# Editing a Nanobody Interface on an S4 Domain Protein

Two neighboring aspartates on one strand give this target site its most distinctive feature: a compact patch of negative charge beside a largely nonpolar helix. The target was the Photosystem II S4 domain protein from Halanaerobiales, and the binder was a nanobody, a single antibody domain that reaches its target mainly through three loops, CDR1 to CDR3. Every structure here, and every reported effect on binding, was computed rather than measured by experiment.

Target sequence: MFNKEKLLSHLDSKEASNVDKILDKAELALIDHKPTFTDFLNPRQLYIAKPVLAQIRDLKYLEYGGYNKAERKMLALVPDYYIPDMIDPPLTVLNITGQFKFQQVSHRDFLGAILGTGIKRKKVGDLVLYKKGCQAIIAEQIKDFIMLNLEQVHQIGVQVEEISTTELRIEPQRTKEIRDTVASLRLDSVASSGFSTSRSKMSKQIEKGSVKVNWKIVDDTSYMVDTDDILSIRGRGRVEIDEILGKSRRGRIKLRLKRYL

Starting nanobody sequence: QVQLQESGGGLVQAGGSLRLSCAASGRTYLIKRMGWFRQAPGKEREFVAAISRSGGSTNYADSVKGRFTISRDNAKNTVYLQMNSLKPEDTAVYYCAASVGGGRLRFWVYWGQGTQVTVSS

This is the structural model for those sequences.
């Protein structure tokens, strides 16, 4: 087995509590020699859990969100001899359609309607909006409940049917590569480059709490960023620190960023 | 589980050179970066150098820049630390480490047993 106290010692109490529940499922999977599954985890929960799970001997974890680039994913926790073909994640897709042509209906509206039936957020994955409605990735166990109880979204009557994940209408993700040179890996420096704004303006946004690093608010302009960090600003998208390419002769840092549009 | 095996440590005179090697085995697909840390007696473990899985990104502590070079052989899952112009203050136990993420310490979850490097004056 594994030492949960040691594995959790570097986490704050809320993060430790969330990962502790995941570790309970991992332990059960190793004891019973069969898969266990988490509910859908948000990107922050995944970011925190994965390096902890990587330390566990004989454990493998796999991520399932319905499509390759899904943000919300459940984890399959399995003995390390399992291969993907042996794992059937307990998720499905509900296609929610209605007469949305004449009214703008948002992601928030669809989510609110689903949660309004009494379903917990952790049972709901990504919502994929399209012109006829929404394809909602959900935990299998709530499929029949939603099909029975979800009658309208934003006062528009809906029909709900189960579809395959292969029918998901995933739009290609638009990205832009940015190559730049910065004096340091300070958040204000790197974020101003990635979001194409002045360092002064970026510093103000950071200080007022508008910027997240790895899905957590960071209000310290001098916070040091690193490879694979994700920077985000509500309404302005995301920037990933793809690679730190080295230093110039004057000690400035060359880097490659990926801007998600 | 990932296992990291260091080799190449030893005793060398100031100004001399050593080359450390670290071979990774096991679940190596989890590894995104490999690198070296060192710990002198009575001091905290400190970062020395790291290299990305692709080999396209390297990073060095200021104290070793220009003297140490990290490289890797992807076919062998092995990283090397070429240490030139060695100084007595480079004396430490050198640990190979592997990260399952970026450069943040919390992602460095696999560690070797360490190899002693001693630089005599």
């Amino acid at each position: 087995m594994f030492n949960k106290e040691k594995l959790l010692s570097h986490l704050d109490s809320k993060e430790a509590s969330n990962v502790d529940k995941i570790l309970d499922k991992a332990e059960l999977a190793l004891i019973d020699h069969k898969p266990t599954f988490t509910d859908f985890l948000n990107p922050r929960q995944l970011y925190i859990a994965k390096p902890v799970l990587a330390q566990i001997r004989d454990l493998k974890y796999l991520e399932y969100g319905g499509y390759n680039k899904a943000e919300r994913k459940m984890l399959a926790l399995v003995p390390d001899y399992y291969i993907p073909d042996m794992i059937d994640p307990p998720l499905t897709v509900l296609n929610i359609t209605g007469q949305f042509k004449f009214q703008q209906v948002s992601h928030r509206d669809f989510l609110g309607a689903i949660l309004g039936t009494g379903i917990k957020r952790k049972k709901v994955g990504d919502l994929v909006l399209y012109k006829k409605g929404c394809q909602a990735i959900i935990a299998e166990q709530i499929k029949d409940f939603i099909m029975l109880n979800l009658e309208q979204v934003h006062q528009i009557g809906v029909q709900v049917e189960e579809i395959s994940t292969t029918e998901l209408r995933i739009e290609p993700q638009r990205t832009k590569e940015i190559r730049d040179t910065v004096a340091s890996l300070r958040l204000d420096s790197v974020a101003s480059s990635g979001f194409s704004t002045s360092r002064s303006k970026m510093s103000k946004q950071i200080e007022k709490g508008s910027v997240k690093v790895n899905w957590k608010i960071v209000d310290d302009t001098s916070y040091m960023v690193d490879t694979d960090d994700i920077l985000s600003i509500r309404g302005r998208g995301r920037v990933e620190i793809d690679e730190i390419l080295g230093k110039s002769r004057r000690g400035r840092i060359k880097l490659r960023l990926k801007r998600y549009l | 589980q990932v296992q990291l095996q260091e080799s190449g440590g030893g005793l060398v005179q100031a100004g001399g050179s050593l080359r450390l090697s670290c071979a990774a085995s096991g679940r190596t697909y989890l590894i995104k970066r490999m690198g070296w840390f060192r710990q002198a007696p009575g001091k905290e473990r400190e970062f020395v150098a790291a290299i990305s899985r692709s080999g396209g990104s390297t990073n060095y502590a200021d104290s070793v820049k220009g003297r140490f070079t990290i490289s890797r052989d992807n076919a062998k899952n092995t990283v090397y630390l070429q240490m030139n112009s060695l100084k007595p203050e480079d004396t430490a136990v050198y640990y190979c480490a592997a990260s399952v993420g970026g450069g943040r310490l919390r992602f460095w979850v696999y560690w070797g047993q360490g190899t002693q490097v001693t630089v005599s004056s």

Residues are numbered sequentially along each chain, not by an antibody scheme. The aspartates were target Asp228 and Asp229. In the starting design, binder Arg104 in CDR3 formed a salt bridge with Asp229 and hydrogen bonds to Tyr223 and the backbone of Met224. Nearby, binder Val100, Phe107 and Val109 lay against the target helix around Tyr47, Pro51, Ala54 and Gln55. Each candidate below was made from the best design so far and compared with it.

## 1. Gly102→Arg and Phe107→Tyr

This candidate carried two CDR3 mutations, Gly102→Arg and Phe107→Tyr, and its predicted affinity showed a plain loss. The starting design remained the best. Gly102 had made only slight contact with target Thr227 and Asp228, while Phe107 had rested against Tyr47 and Pro51. The model found no placement of the new side chains that it trusted. Arginine could in principle suit Asp228 by charge, but its bulk may have been hard to fit where glycine had been. The pair was tested together, so neither mutation can be blamed alone.

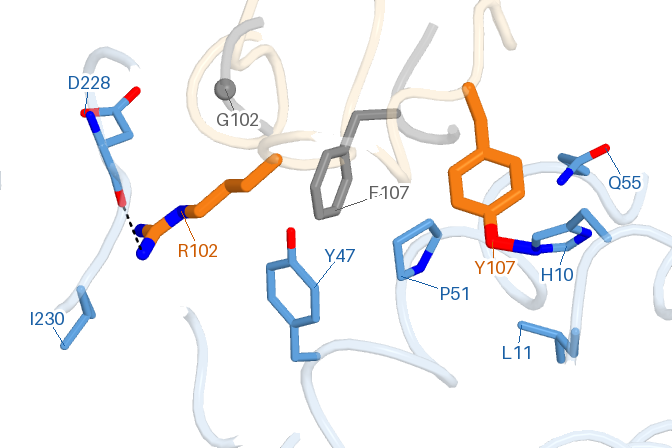
Binder mutations Gly102→Arg and Phe107→Tyr near target Tyr47, Pro51 and Asp228, with the old side chains in gray, the new ones in orange and the target's residues in blue. The close-ups each come from a single predicted structure, whose polar contacts are dashed; the description keeps to bonds found in a majority of the models.

## 2. Arg106→Leu

Applied to the best design so far, the CDR3 mutation Arg106→Leu was predicted to disfavor binding, by a plain margin. The starting design was kept. Arg106 had hydrogen-bonded to the backbone of target Tyr47 and Ile48 and lain against Ile48. Leucine cannot make those side-chain hydrogen bonds, but it is nonpolar, as is much of the nearby helix. With no reliable placement for the candidate, the contacts could not show what decided the result.

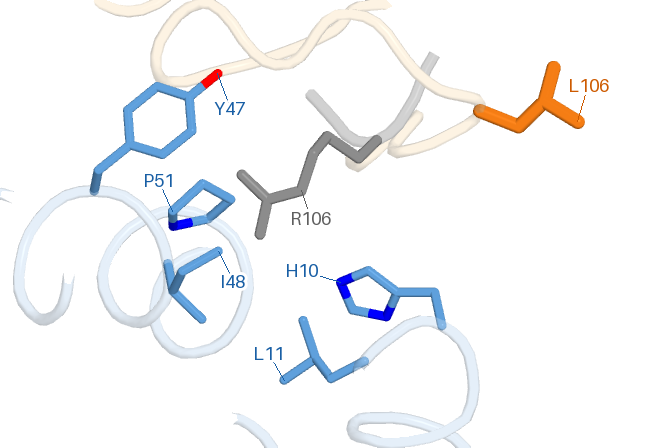
Binder mutation Arg106→Leu near target Tyr47, Ile48 and Pro51.

## 3. Ser52→Leu and Tyr110→Lys

The model suggested that Ser52→Leu in CDR2, combined with Tyr110→Lys in CDR3, plainly hindered recognition of the target. The starting design stayed in place. Ser52 had lightly approached target Glu243, and the side chain of Tyr110 had hydrogen-bonded to the backbone of Ala54. Neither replacement had a dependable modelled position. One possible reason is that lysine brought a charge, and no aromatic ring, to the nonpolar surroundings of Ala54. The separate contributions remain unknown.

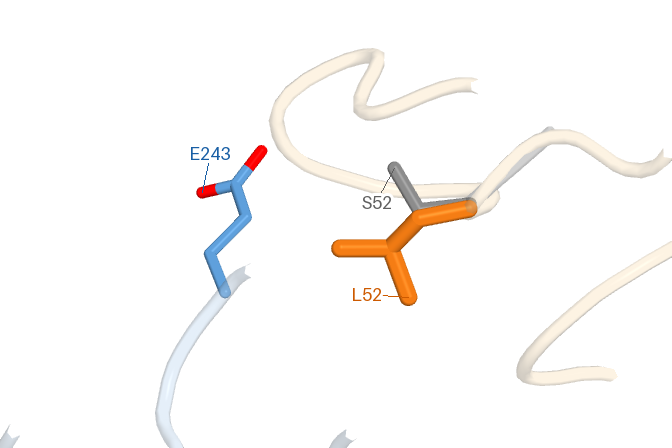
Binder mutation Ser52→Leu near target Glu243, with the variant laid onto the earlier design's pose.

## 4. Arg33→Thr and Gly102→Arg

Arg33→Thr in CDR1, together with Gly102→Arg in CDR3, was expected to lower affinity for the target, again plainly. Neither mutation was carried forward. Arg33 had only grazed target Thr227, and Gly102 had lightly met Thr227 and Asp228. The modelled complex was too uncertain to supply new contacts. Threonine removed a positive charge close to the acidic strand, which may have been costly, but this pair cannot separate that effect from the added bulk at position 102.

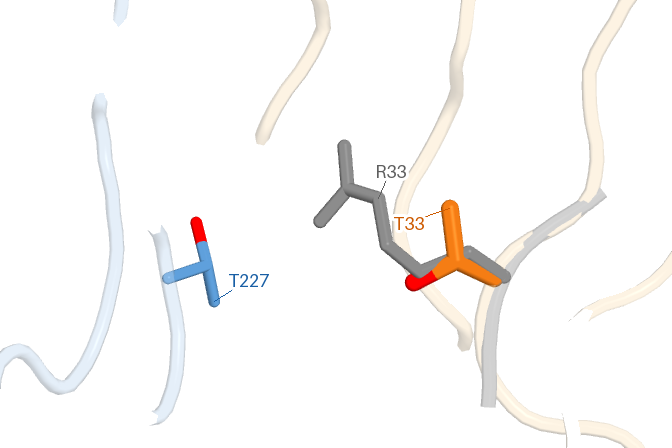
Binder mutation Arg33→Thr near target Thr227, with the variant laid onto the earlier design's pose.

## 5. Gly102→Tyr

For Gly102→Tyr, a single CDR3 mutation, the predicted effect on binding was plainly unfavorable. The starting design was retained. Here position 102 was tested alone. Glycine's light contact with target Thr227 and Asp228 gave way to a tyrosine that the model could not place with confidence. A large side chain probably fitted poorly at this position, an inference that also agrees with the two arginine-containing pairs.

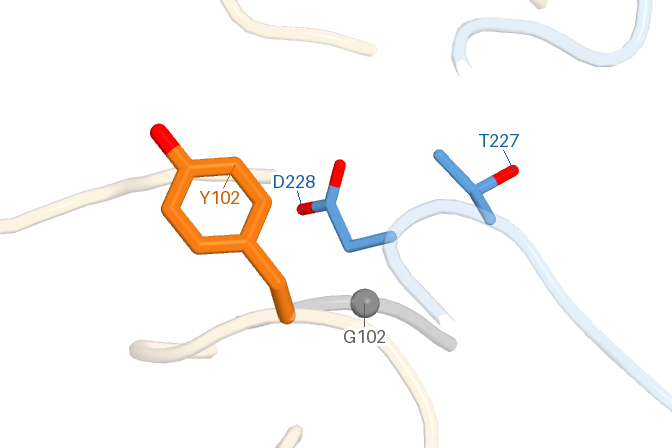
Binder mutation Gly102→Tyr near target Thr227 and Asp228, with the variant laid onto the earlier design's pose.

## 6. Arg104→Pro

Binding to the target under Arg104→Pro, in CDR3, was predicted to be plainly impaired. The starting design was still the best. Arg104 had joined several target residues: it paired with Asp229, hydrogen-bonded to Tyr223 and the backbone of Met224, and lay against Tyr223. Proline has neither the positive charge nor the hydrogen-bonding side chain needed to replace those contacts, which probably explains the loss. No trustworthy pose emerged to show how the loop responded.

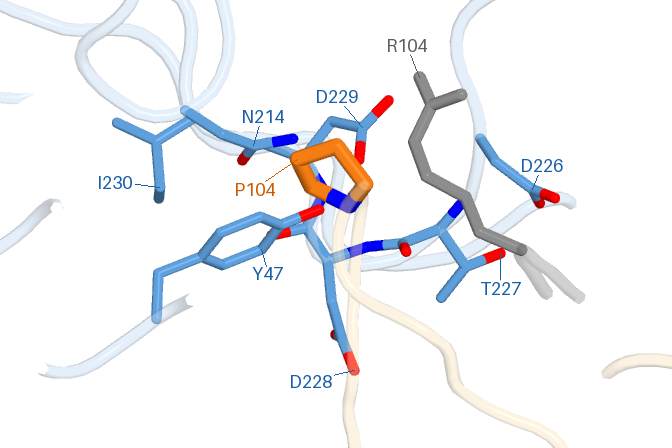
Binder mutation Arg104→Pro near target Asp228 and Asp229, with the variant laid onto the earlier design's pose.

## 7. Leu30→Tyr and Gly103→Leu

This candidate combined Leu30→Tyr in CDR1 with Gly103→Leu in CDR3, and its predicted affinity showed a large gain. It became the best design so far, and both mutations were carried forward. Leu30 had made no stable contact with the target. Tyr30 lay against Ala54 and Tyr61, and its side chain hydrogen-bonded to the backbone of Tyr61. Gly103 had only skimmed Asp226 and Thr227, whereas Leu103 rested firmly against Thr227. The larger side chains probably helped by filling space that had been little used, though the pair does not divide the credit.

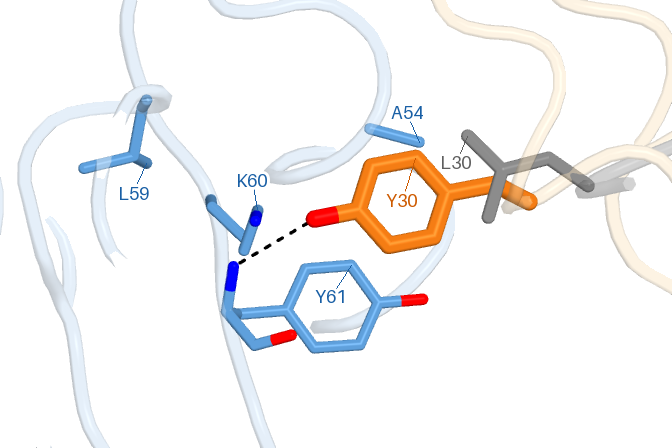
Binder mutation Leu30→Tyr near target Ala54, Leu59 and Tyr61.

## 8. Arg104→Asn and Val109→Gln

Applied to the best design so far, now with Tyr30 and Leu103, the CDR3 pair Arg104→Asn and Val109→Gln was predicted to disfavor binding strongly. The best design was unchanged. Arg104 still bridged to target Asp229 and hydrogen-bonded to Tyr223 and the Met224 backbone, while Val109 touched Pro51 and Gln55. The new side chains had no reliable placement. Asparagine is polar but uncharged, so it could not restore the salt bridge. Glutamine's share of the loss is unknown.

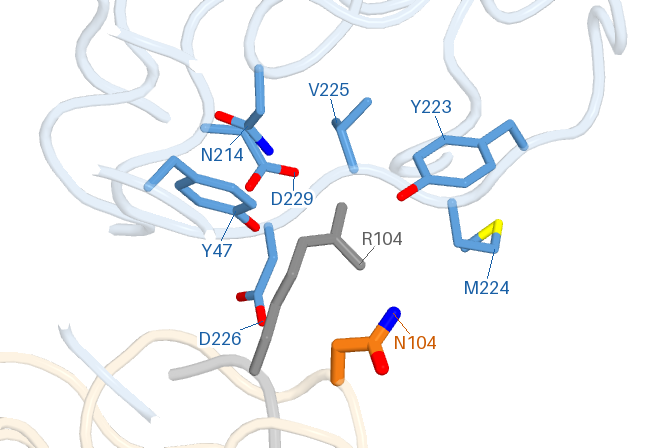
Binder mutation Arg104→Asn near target Tyr223, Met224 and Asp229.

## 9. Tyr30→Glu

The model suggested that Tyr30→Glu, in CDR1, greatly hindered recognition of the target. Tyr30 was therefore kept. It had covered parts of target Ala54 and Tyr61 and hydrogen-bonded to the Tyr61 backbone. Glutamate replaced an aromatic ring with a negative charge, likely a poor exchange beside Ala54. Its own contacts could not be read, because the predicted pose was unreliable.

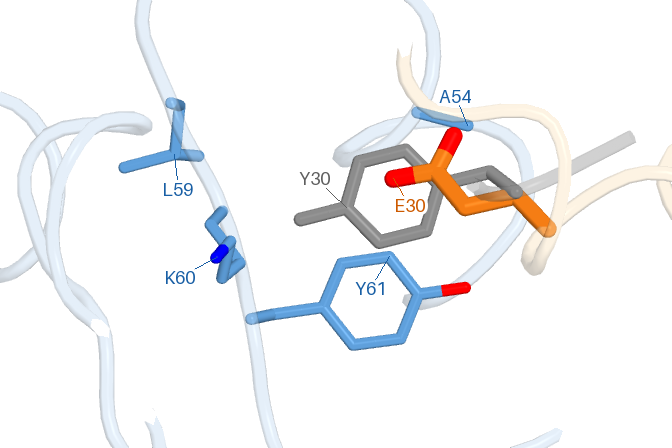
Binder mutation Tyr30→Glu near target Ala54, Leu59 and Tyr61.

## 10. Tyr30→Asp

Tyr30→Asp in the binder's CDR1 was expected to lower affinity for the target by a large margin. Tyr30 again stayed. This time the new contacts were visible: Asp30 hydrogen-bonded to target Tyr61 and lay against it, and neighboring binder Tyr29 gained a hydrogen bond to the Tyr61 backbone. Contact with Ala54 was lost. The shorter, charged side chain probably could not make up for the missing aromatic surface, even with new hydrogen bonds.

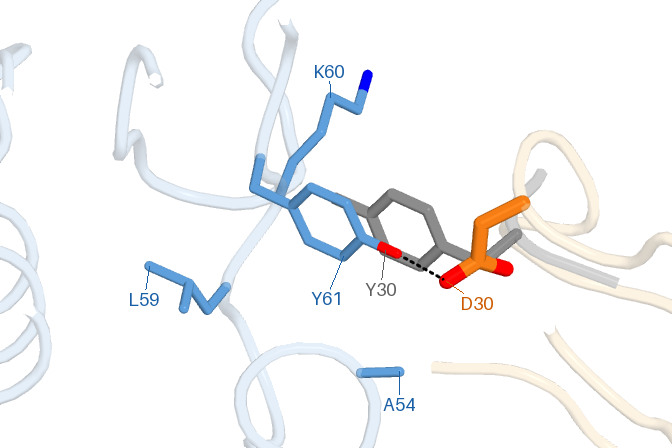
Binder mutation Tyr30→Asp near target Ala54, Leu59 and Tyr61.

## 11. Tyr30→Ala

The predicted effect of Tyr30→Ala, in CDR1, on binding was plainly unfavorable. The best design so far kept its tyrosine. Ala30 only brushed target Tyr61. Elsewhere, binder Arg27 gained a salt bridge with Asp80, and binder Tyr29 gained hydrogen bonds to the backbone of Leu59 and Tyr61. These additions did not offset the loss, probably because alanine is too small to cover the surface that tyrosine had reached.

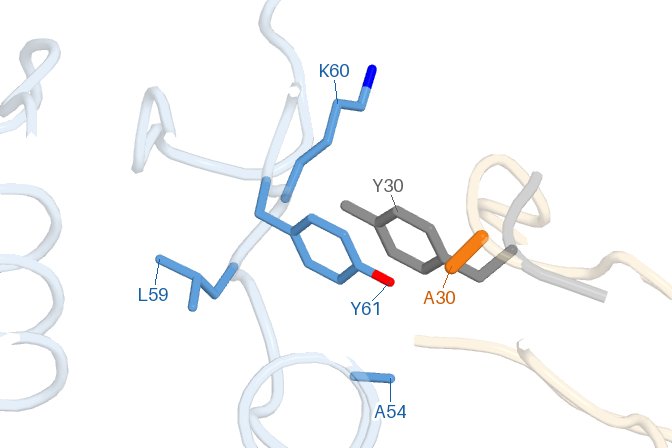
Binder mutation Tyr30→Ala near target Ala54, Leu59 and Tyr61.

## 12. Tyr30→Leu and Tyr110→Phe

Binding to the target under Tyr30→Leu in CDR1 and Tyr110→Phe in CDR3 was predicted to be severely impaired. Both tyrosines were retained. Leu30 made only faint contact with target Ala54. Phe110 hovered near Ala54 and Gln55, without the hydrogen bond that Tyr110 had made to the Ala54 backbone. Both mutations removed a hydroxyl group, and the lost polar contacts probably mattered, but the two effects cannot be separated.

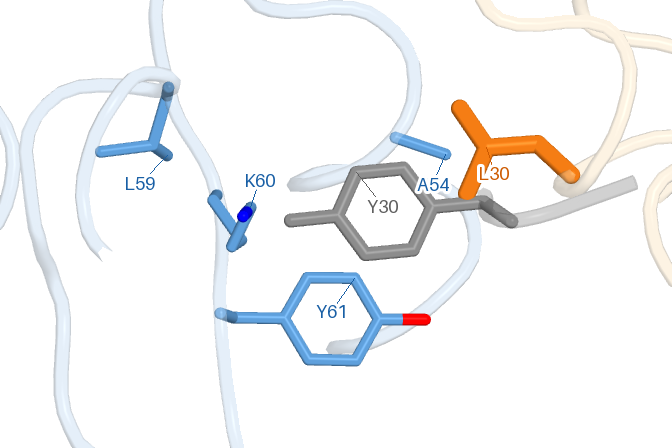
Binder mutation Tyr30→Leu near target Ala54, Leu59 and Tyr61.

## 13. Arg104→Gly

This candidate carried one CDR3 mutation, Arg104→Gly, and its predicted affinity showed a large loss. Arg104 was kept. Gly104 held no stable contact with the target, so the salt bridge to Asp229 and the hydrogen bonds to Tyr223 and the Met224 backbone were gone. Binder Arg106 also came near target Arg44, which has the same charge. Glycine has no side chain to replace what arginine supplied, the likeliest reason for the loss.

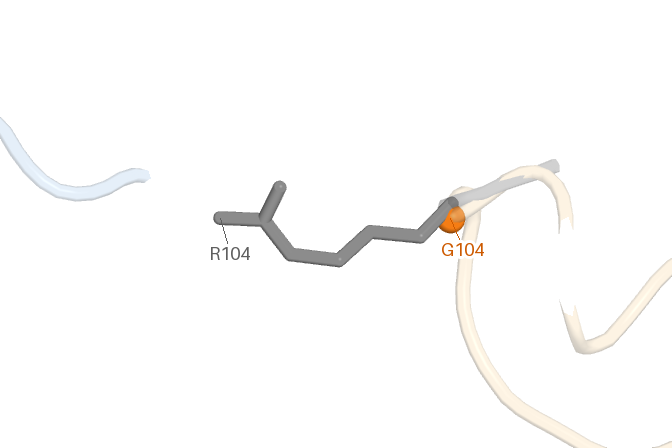
Binder mutation Arg104→Gly, with the old binder laid onto the new pose and no target residue close enough to be drawn.

## 14. Arg104→Ser

Applied to the best design so far, Arg104→Ser, also in CDR3, was predicted to disfavor binding strongly. Arg104 remained. Serine can hydrogen-bond, but it is short and uncharged, so it could not rebuild the salt bridge to target Asp229. That missing charge probably contributed, although the model gave no dependable view of Ser104 itself.

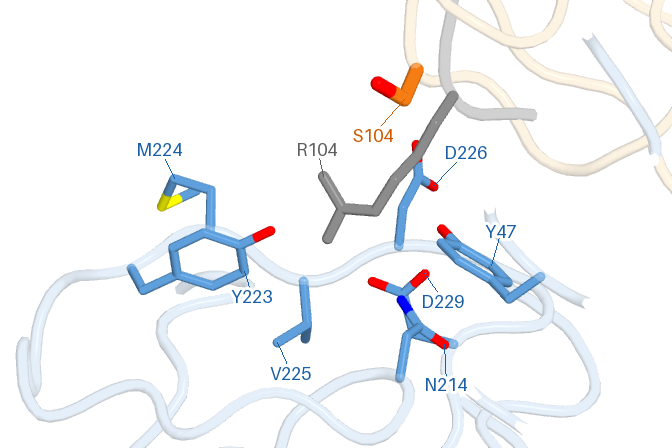
Binder mutation Arg104→Ser near target Tyr223, Met224 and Asp229.

## 15. Arg106→Leu, with Tyr30 and Leu103 present

The model suggested that Arg106→Leu, in CDR3, greatly enhanced recognition of the target. It became the new best design, and Leu106 was carried forward. Arg106 had hydrogen-bonded to the backbone of target Tyr47 and Ile48 and touched both residues. Leu106 gave up those bonds and settled against Tyr47 and Pro51, where a nonpolar side chain plausibly fits well. Binder Arg27 also gained a salt bridge with Asp80. The same mutation had been predicted to weaken the starting design. The background had since changed at positions 30 and 103, but the contacts do not show why that reversed the outcome.

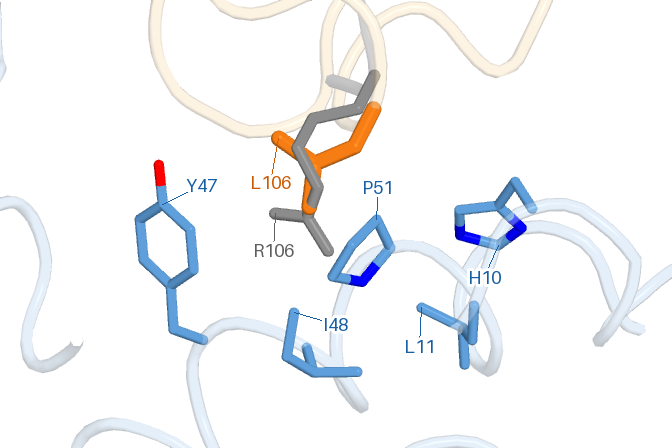
Binder mutation Arg106→Leu near target Tyr47, Ile48 and Pro51.

## The final design

The overall best was the starting nanobody with Leu30→Tyr, Gly103→Leu and Arg106→Leu. It was predicted to bind far better than the start, with a confidently modelled interface.

Final nanobody sequence: QVQLQESGGGLVQAGGSLRLSCAASGRTYYIKRMGWFRQAPGKEREFVAAISRSGGSTNYADSVKGRFTISRDNAKNTVYLQMNSLKPEDTAVYYCAASVGGLRLLFWVYWGQGTQVTVSS

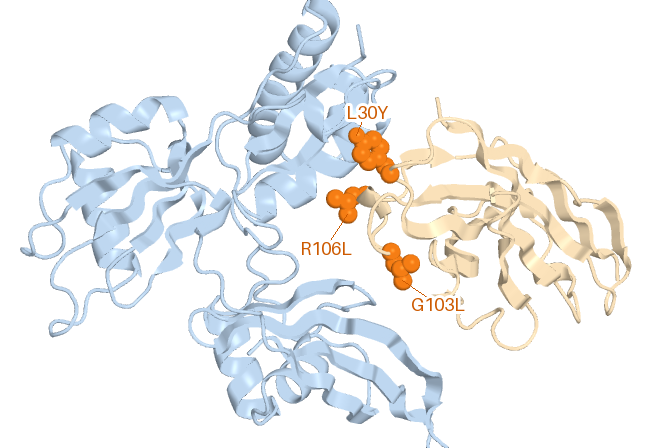
The whole final complex, with the target in pale blue, the binder in pale orange and the side chains changed from the start shown as orange spheres.

## What this target wants from a binder

The predictions favored a positive charge facing the acidic strand. Binder Arg104 was the clearest case: proline, glycine and serine each lost on their own, and asparagine lost as part of a pair. Arg33 formed a salt bridge with target Asp228 in the final model, but its only replacement was tested alongside another mutation, so its importance is less certain.

At position 30, the predictions favored tyrosine, which combines an aromatic surface for Ala54 and Tyr61 with a hydrogen bond to the Tyr61 backbone. Glutamate, aspartate and alanine each fell short. Leucine did too, though in a pair.

Along the target helix, nonpolar side chains seemed to suit Tyr47 and Pro51: Phe107 and Leu106 both rested there in the final model. Leu106 was favored only once Tyr30 and Leu103 were present, so a mutation that fails in one background may merit another test in a later one. Tyr110 appeared useful for its hydrogen bond to the Ala54 backbone, but its replacements were never tested alone.

Position 102 was best left as glycine, since tyrosine lost alone and arginine lost in two pairs. Next to it, Leu103 gained contact with Thr227, but its own contribution was never isolated. The predictions therefore advise against bulk at 102, loss of charge at 104, and acidic or small side chains at 30.